The binder, a nanobody, covers a patch of an antibiotic biosynthesis monooxygenase from Pseudomonadota where β-strands lie next to helices. This surface mixes hydrophobic side chains with polar and charged ones, and offers backbone groups for hydrogen bonding. All structures and binding effects described here are computed, and none is measured.

Target sequence: MYGVMGKMKAQPGKRADLVAILLDATADMPGCRSYIVAEDLNDADAIWITEVWDDEASHKASLTLPDVKAAITKARPLIAGFESQTITRVLGGTGL

Starting binder: QVQLQESGGGLVQPGGSLRLSCAASGRIPDGENMSWFRQAPGKEREFVAVANRLYGLTFYADSVQGRFTVSRDDAKNTVYLQMNSLKPEDTAVYYCAITEVSGGKIDAKYWGQGTQVTVSS

A model of the two together, with the target as the first chain:
Amino acid sequence: MYGVMGKMKAQPGKRADLVAILLDATADMPGCRSYIVAEDLNDADAIWITEVWDDEASHKASLTLPDVKAAITKARPLIAGFESQTITRVLGGTGL
Amino acid sequence: QVQLQESGGGLVQPGGSLRLSCAASGRIPDGENMSWFRQAPGKEREFVAVANRLYGLTFYADSVQGRFTVSRDDAKNTVYLQMNSLKPEDTAVYYCAITEVSGGKIDAKYWGQGTQVTVSS
């Protein structure tokens, strides 16, 4: 399984709006095993996104889905940038 | 080691357009991106653009926003910079780089040799 992990920074005051867009768009994606959006408890502008996919191809294909593309367009002005990004080989876990 | 080769620079009039290419030889580590930087005479090298591979997002320096477009072709291991509405201030050596995000910054690990862009009447 293919994992993507990142810490994203929202523009000041925009974190809740950004979270809402991300959660709405990611509800039904082929090959997605888990998609978790979390607020950072120590930085009011930061969110964490943890993703688990069947494979890298399923993750790349998700970026071309109409609902995902629309969400990226709507979210882009709310995003200040990224703090970190990492890919992983996911070996398993509860809920997968 | 990844090697980067830029091309497409040249002389162009103000208001003109150029398209830069950067081909990578070798594998780019997962989670790293190809980015564009530039250095004007007597100035420090500055960030221009990046296409974030994991999230499908693009980021631009304020000075080029709306005029430049970054894109990539994964099959050719190549990144492009479409530069429109060029100004004399865009005159610089343009560098391709392999970058990662660390501590909220875009850090370059490897650099190409650069391609000269000159905007002059």
């Amino acid at each position: 399984m293919y994992g993507v992990m990142g810490k994203m920074k929202a523009q000041p005051g925009k974190r809740a709006d950004l979270v809402a867009i991300l959660l709405d768009a990611t509800a039904d994606m082929p090959g997605c095993r888990s998609y978790i959006v979390a607020e950072d408890l120590n930085d009011a502008d930061a969110i964490w996104i943890t993703e688990v996919w069947d494979d890298e191809a399923s993750h790349k294909a998700s970026l071309t889905l109409p609902d995902v593309k629309a969400a990226i367009t709507k979210a882009r002005p709310l995003i200040a940038g990224f703090e970190s990004q990492t890919i992983t080989r996911v070996l398993g876990g509860t809920g997968l | 080691q990844v090697q980067l080769q830029e091309s497409g620079g040249g002389l162009v009039q103000p208001g003109g357009s150029l398209r830069l290419s950067c081909a990578a030889s070798g594998r780019i580590p997962d989670g790293e991106n190809m980015s564009w930087f530039r250095q004007a005479p007597g100035k420090e090298r500055e960030f221009v653009a990046v296409a974030n591979r994991l999230y499908g997002l693009t980021f631009y320096a304020d000075s080029v926003q709306g005029r430049f477009t970054v894109s990539r072709d994964d099959a050719k291991n190549t990144v492009y910079l479409q530069m429109n509405s060029l100004k004399p201030e865009d005159t610089a050596v343009y560098y391709c780089a392999i970058t990662e995000v660390s501590g909220g910054k875009i850090d370059a690990k490897y650099w190409g040799q650069g391609t000269q862009v000159t905007v002059s009447s």

Residues are numbered sequentially along each chain, without an antibody numbering scheme. The binder's CDR2 loop initially reaches both helices and strands, CDR3 lies along the strand carrying target F82 and E83, and CDR1 touches target I87. Each variant is built on, and compared with, the best design so far, called the template.

## Variant 1: N52->G and L57->F

Together, N52->G and L57->F are predicted to make the binder bind much worse. In the template's CDR2, N52 hydrogen-bonds to target Q85, and L57 nestles against target I72, R76, I79 and F82. Glycine removes the hydrogen-bonding amide, and phenylalanine brings a larger, flatter shape. The variant cannot be placed reliably on the target, and neither substitution can be singled out. The template stays.

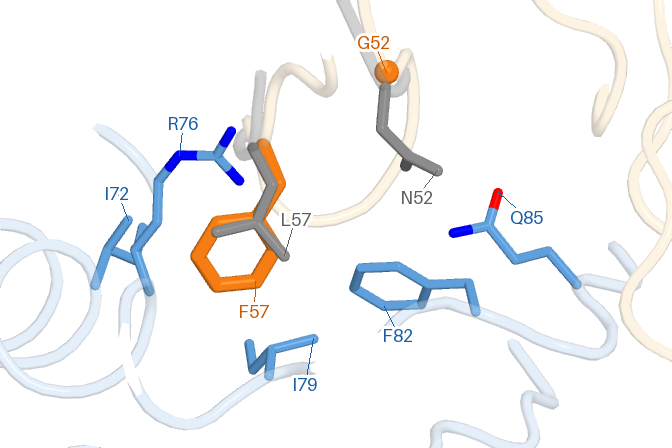
L57->F and N52->G near target I72, R76, I79, F82 and Q85, with old side chains gray, new ones orange and target residues blue. In every panel, a dashed line is a polar contact in that particular model; the text counts only contacts that most of the models share.

## Variant 2: S102->T

As far as predicted binding goes, S102->T is neutral. Serine at this CDR3 position only grazes target E83, and so does threonine, whose extra methyl group apparently finds little to do. Serine is kept.

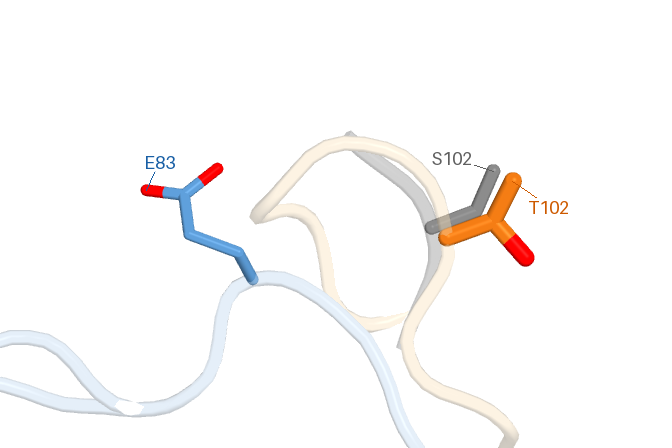
S102->T beside target E83.

## Variant 3: N52->S and L57->G

With N52->S and L57->G in place, modelled binding is far weaker than for the template, and no dependable binding arrangement emerges. Serine may be too short to reach target Q85 as asparagine does, while glycine has nothing to lay against target I72, R76, I79 and F82. Neither substitution is kept.

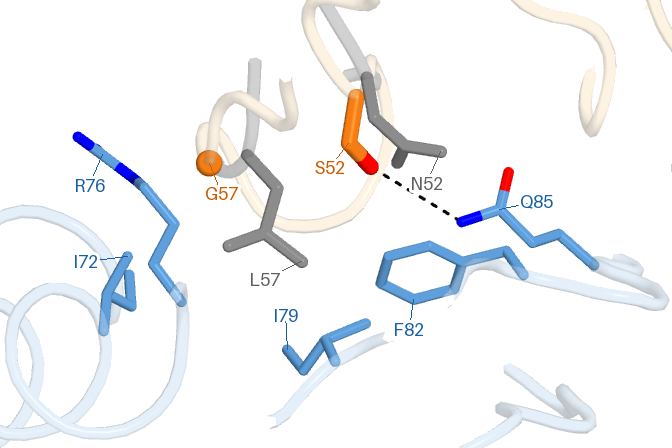
L57->G and N52->S with target I72, R76, I79, F82 and Q85.

## Variant 4: L57->D

Under L57->D, the interface is expected to become weaker. Aspartate only brushes the target residues that leucine rests against, and forms no salt bridge with target R76. Nearby, binder F59 loses its packing on R76, and binder T58 swaps its backbone hydrogen bond to R76 for a different hydrogen bond. A short, charged side chain probably suits this largely hydrophobic patch poorly. Leucine stays.

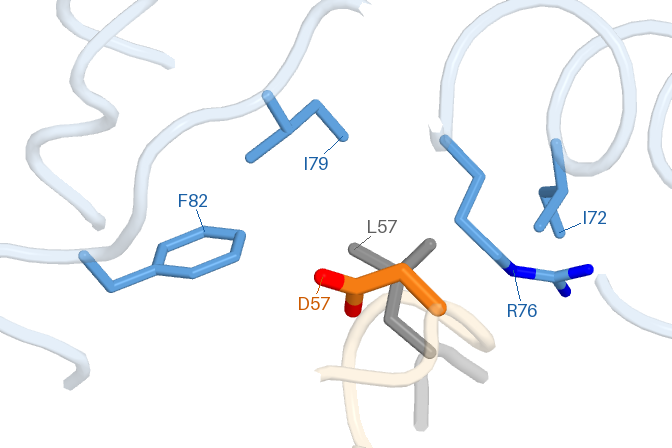
L57->D with target I72, R76, I79 and F82.

## Variant 5: E32->Q and V101->L

The computed verdict on E32->Q with V101->L is detrimental. Position 32 in CDR1 has no lasting target contact either way. In CDR3, leucine keeps valine's contacts with target F82 and E83 and adds S84. Elsewhere, binder Y55 gains a hydrogen bond to target E51, but binder D30 leaves target I87, and binder L54 loses target V4 and its backbone hydrogen bond to H59. These losses may outweigh the gains, and the pair is dropped.

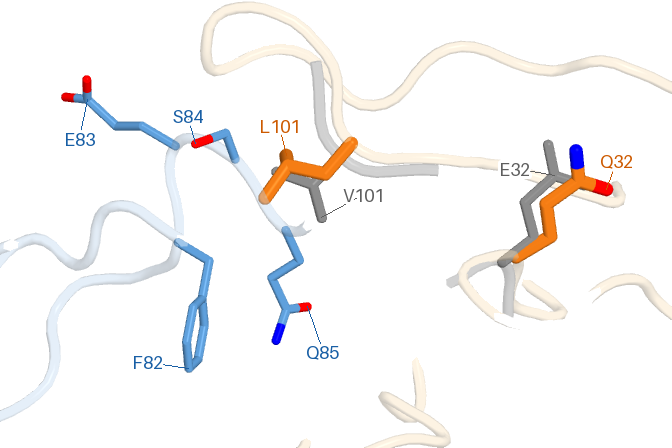
V101->L and E32->Q, shown with target F82, E83, S84 and Q85.

## Variant 6: Y55->G

Introduced into this binder, Y55->G is a major setback for predicted binding. The tyrosine, in CDR2, lies against target F82 and Q85, and with glycine there the binder's placement becomes uncertain. Removing the ring probably leaves a gap in the interface and may also loosen the loop. Tyrosine is retained.

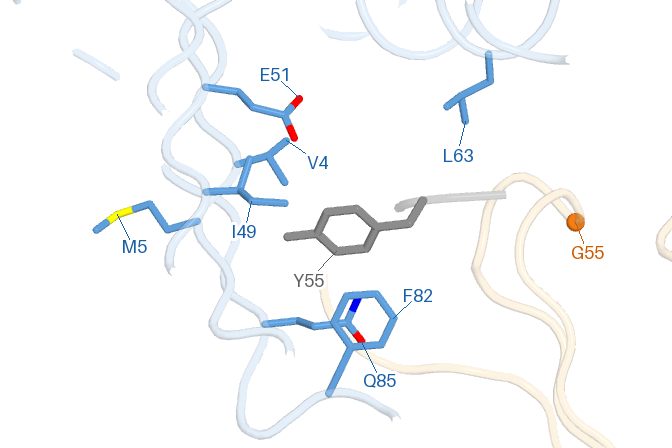
Y55->G, with the variant laid onto the earlier design's pose, among target V4, M5, I49, E51, L63, F82 and Q85.

## Variant 7: G31->L and L54->I

In the prediction, G31->L and L54->I make the binder bind worse. G31 in CDR1 skims target I87, while L54 in CDR2 rests on target V4, Q85 and I87 and makes a backbone hydrogen bond to H59. Added bulk at 31 or branching near the backbone at 54 could disturb this fit, but the variant has no trustworthy pose to tell us which. The template is unchanged.

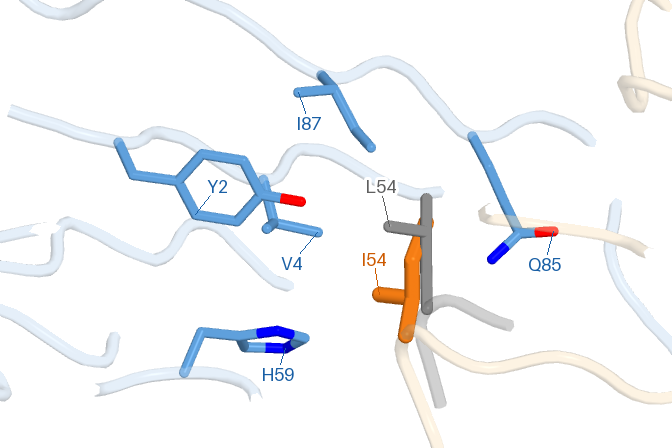
L54->I with target Y2, V4, H59, Q85 and I87.

## Variant 8: L57->G

For modelled binding, L57->G is severely detrimental, and the binder again has no well-defined placement. This substitution alone is therefore enough to account for variant 3, which leaves the effect of serine at 52 unknown. Leucine's packing against target I72, R76, I79 and F82 appears to be an anchor, and it is kept.

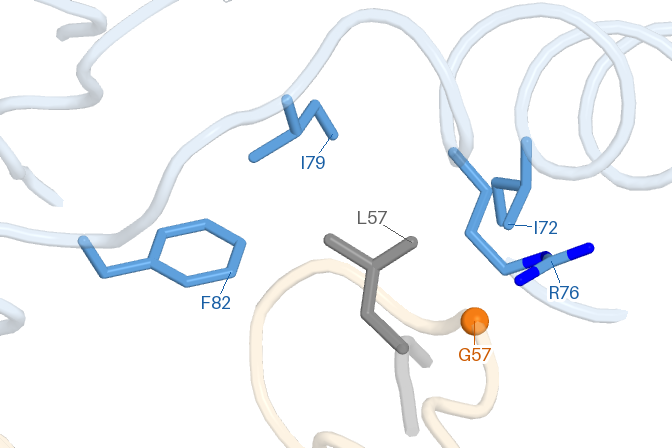
L57->G with target I72, R76, I79 and F82.

## Variant 9: F59->N and V101->L

With F59->N and V101->L in place, predicted binding is much weaker than for the template, with no reliable pose. Binder F59 in CDR2 spreads over target R76, I79, G81 and F82, a surface that a small polar amide would struggle to cover. Since V101->L also appears in the milder decline of variant 5, losing the ring is a plausible cause, though it is not isolated. Both are discarded.

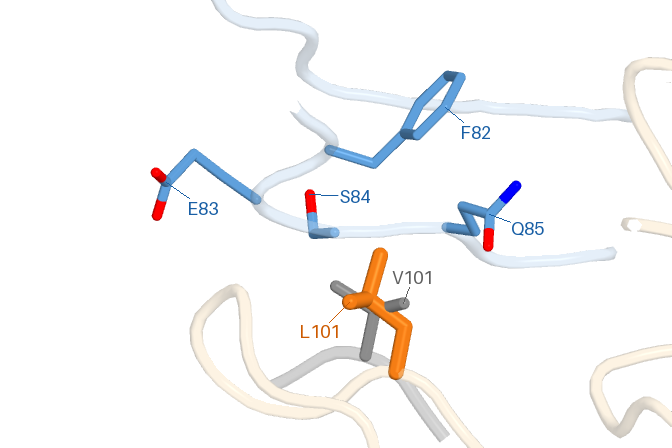
V101->L with target F82, E83, S84 and Q85.

## Variant 10: V101->W

Under V101->W, the computed interface becomes neither stronger nor weaker. Valine contacts target F82 and E83, whereas tryptophan covers G81, F82 and Q85. The backbone hydrogen bond from binder G104 shifts from target E83 to F82. This position evidently has room for a large ring, so bulk alone is unlikely to explain the leucine variants. Valine stays.

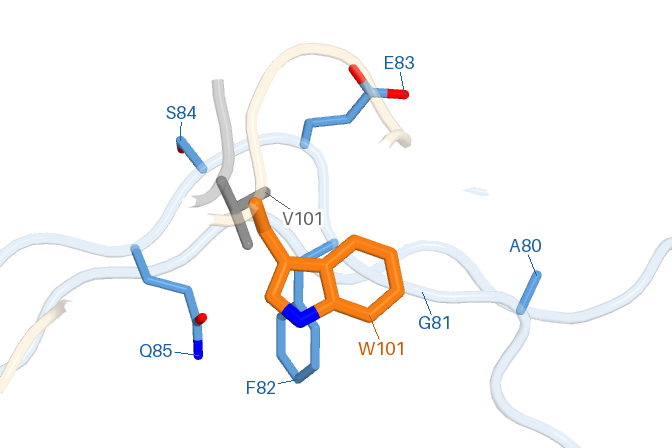
V101->W along the target strand from A80 to Q85.

## Variant 11: N52->F

The modelled verdict on N52->F is detrimental. Phenylalanine gives up the hydrogen bond to target Q85 and settles on target F82. Its neighbors rearrange: binder Y55 leaves F82 for target I72 and E51, while binder L54 gains F82 but loses target I87 and its backbone hydrogen bond to H59. The new packing seemingly fails to repay the lost hydrogen bonds, and asparagine is kept.

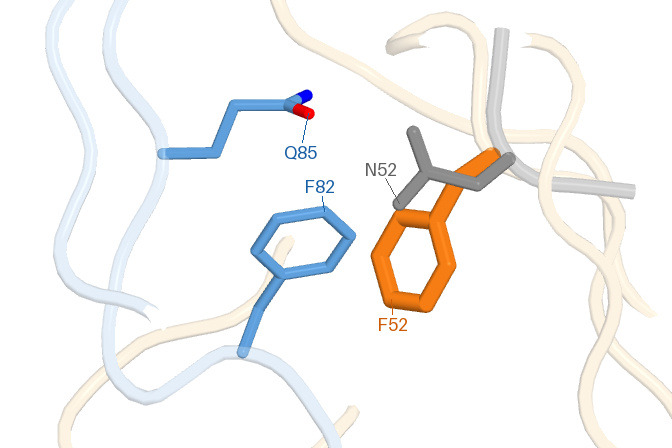
N52->F with target F82 and Q85.

## Variant 12: G56->A

Introduced into CDR2, G56->A is an improvement for predicted binding. Glycine lightly touches target L63 and I72, and alanine only grazes I72, so direct packing explains little. Farther away, binder R27 gains a salt bridge with target E56, and binder D30 a hydrogen bond to target Y2. Alanine may restrain the loop and subtly reposition the binder. This variant becomes the template.

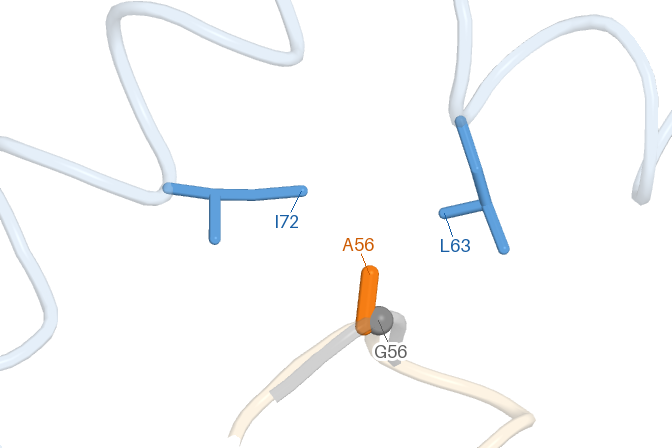
G56->A near target L63 and I72.

## Variant 13: D30->Q and V101->D

D30->Q and V101->D are predicted to make the binder bind worse. Glutamine removes a negative charge near target E56 and rests on target I87, but loses the hydrogen bond to target Y2. Aspartate at 101 hardly engages target F82 and E83, perhaps because a carboxylate suits neither an aromatic nor an acidic neighbor. Binder R27 also loses its salt bridge, and binder L54 its contacts with target V4 and H59. Responsibility cannot be divided, and neither substitution is kept.

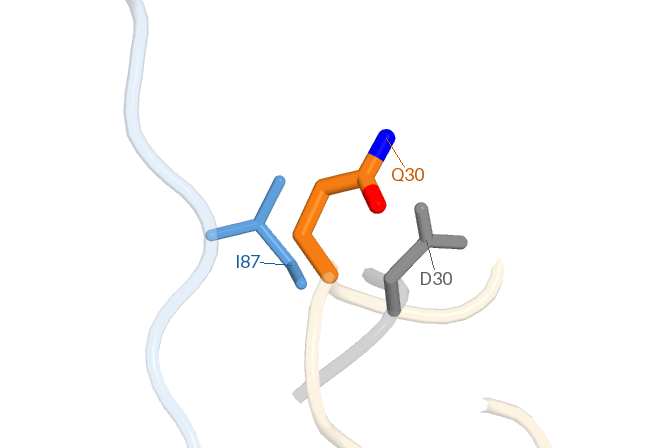
D30->Q beside target I87, with the old binder laid onto the new pose.

## Variant 14: N33->L and L54->Y

As far as computed binding goes, N33->L with L54->Y is beneficial. Position 33 in CDR1 only brushes target Q85 before and after. Tyrosine at 54 keeps the backbone hydrogen bond to target H59 and the contact with I87, trading V4 and Q85 for packing on H59. Binder G31 gains a backbone hydrogen bond to Q85. Binder D30 no longer sits near the like charge of target E56, although the bonds gained in variant 12 disappear. A ring against histidine may help, but the credit belongs to the pair, and both enter the template.

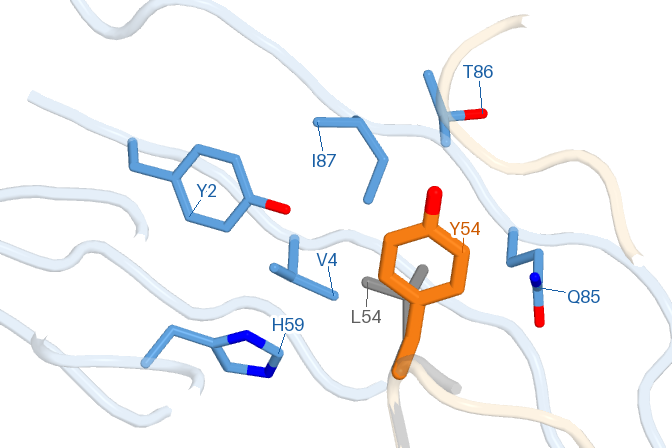
L54->Y with target Y2, V4, H59, Q85, T86 and I87.

## Variant 15: L33->Y and F59->L

With L33->Y and F59->L in place, binding is expected to be far weaker than for the template. Tyrosine at 33 hydrogen-bonds to target Q85, while binder G31 loses its bond to that residue. Leucine at 59 still covers target G81 and F82 but no longer R76 and I79. New packing by binder N52, Y54 and Y55 does not compensate. As in variant 9, suspicion falls on the missing ring, without proof. The template stands.

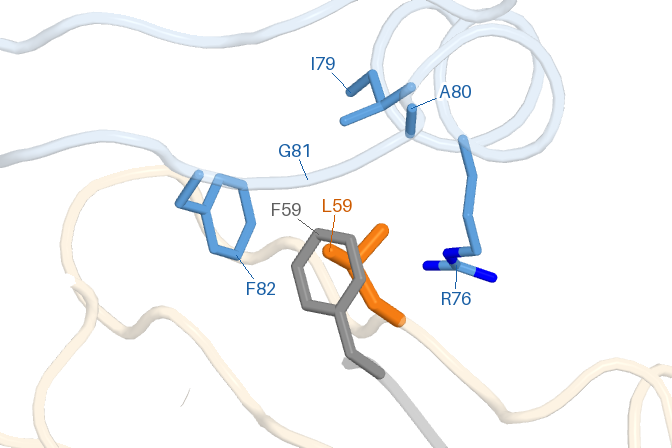
F59->L with target R76, I79, A80, G81 and F82.

## Variant 16: I106->Y

Under I106->Y, the predicted interface becomes stronger. Neither side chain at this CDR3 position makes sustained contact with the target, so the contacts do not explain the gain. An effect on loop shape is possible. The substitution is carried forward.

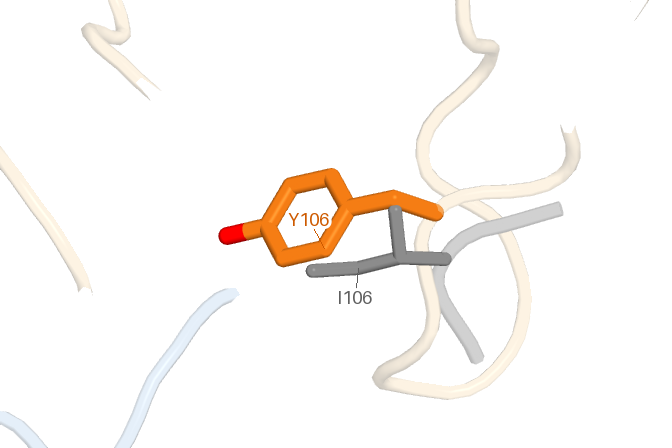
I106->Y, with no target residue close enough to be drawn.

## The resulting design

The best design overall carries N33->L, L54->Y, G56->A and I106->Y. It is predicted to bind far better than the starting binder, with a confidently modelled interface.

Final binder: QVQLQESGGGLVQPGGSLRLSCAASGRIPDGELMSWFRQAPGKEREFVAVANRYYALTFYADSVQGRFTVSRDDAKNTVYLQMNSLKPEDTAVYYCAITEVSGGKYDAKYWGQGTQVTVSS

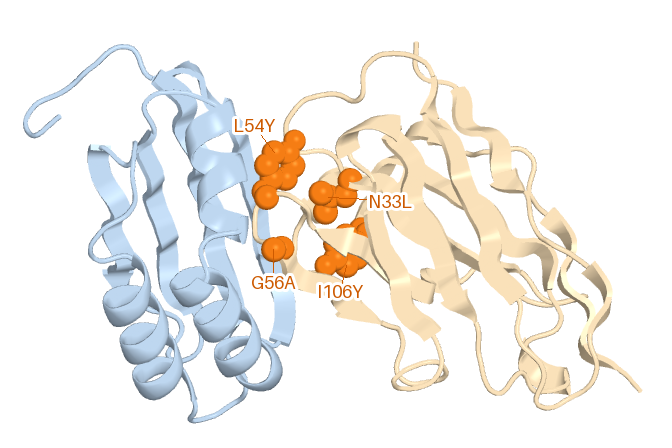
The whole final complex, with the target pale blue, the binder pale orange and side chains that differ from the start as orange spheres.

The predictions favor a binder whose CDR2 presents hydrophobic side chains around target F82: tyrosine at 55 against F82 and Q85, leucine at 57 against R76, I79 and F82, and probably phenylalanine at 59 spanning R76 to F82. They also favor asparagine at 52 bonding to target Q85, and alanine at 56, which in the final model rests on target L63. Tyrosine at 54, against target H59 and I87, is favored in combination with leucine at 33.

In CDR3, binder G103 and G104 pair their backbones with target E83 and F82. Position 101 accepts valine or tryptophan, 102 accepts serine or threonine, and 106 does better with tyrosine. The predictions argue against glycine at 55 or 57, aspartate at 57, phenylalanine at 52 and, less certainly, smaller side chains at 59.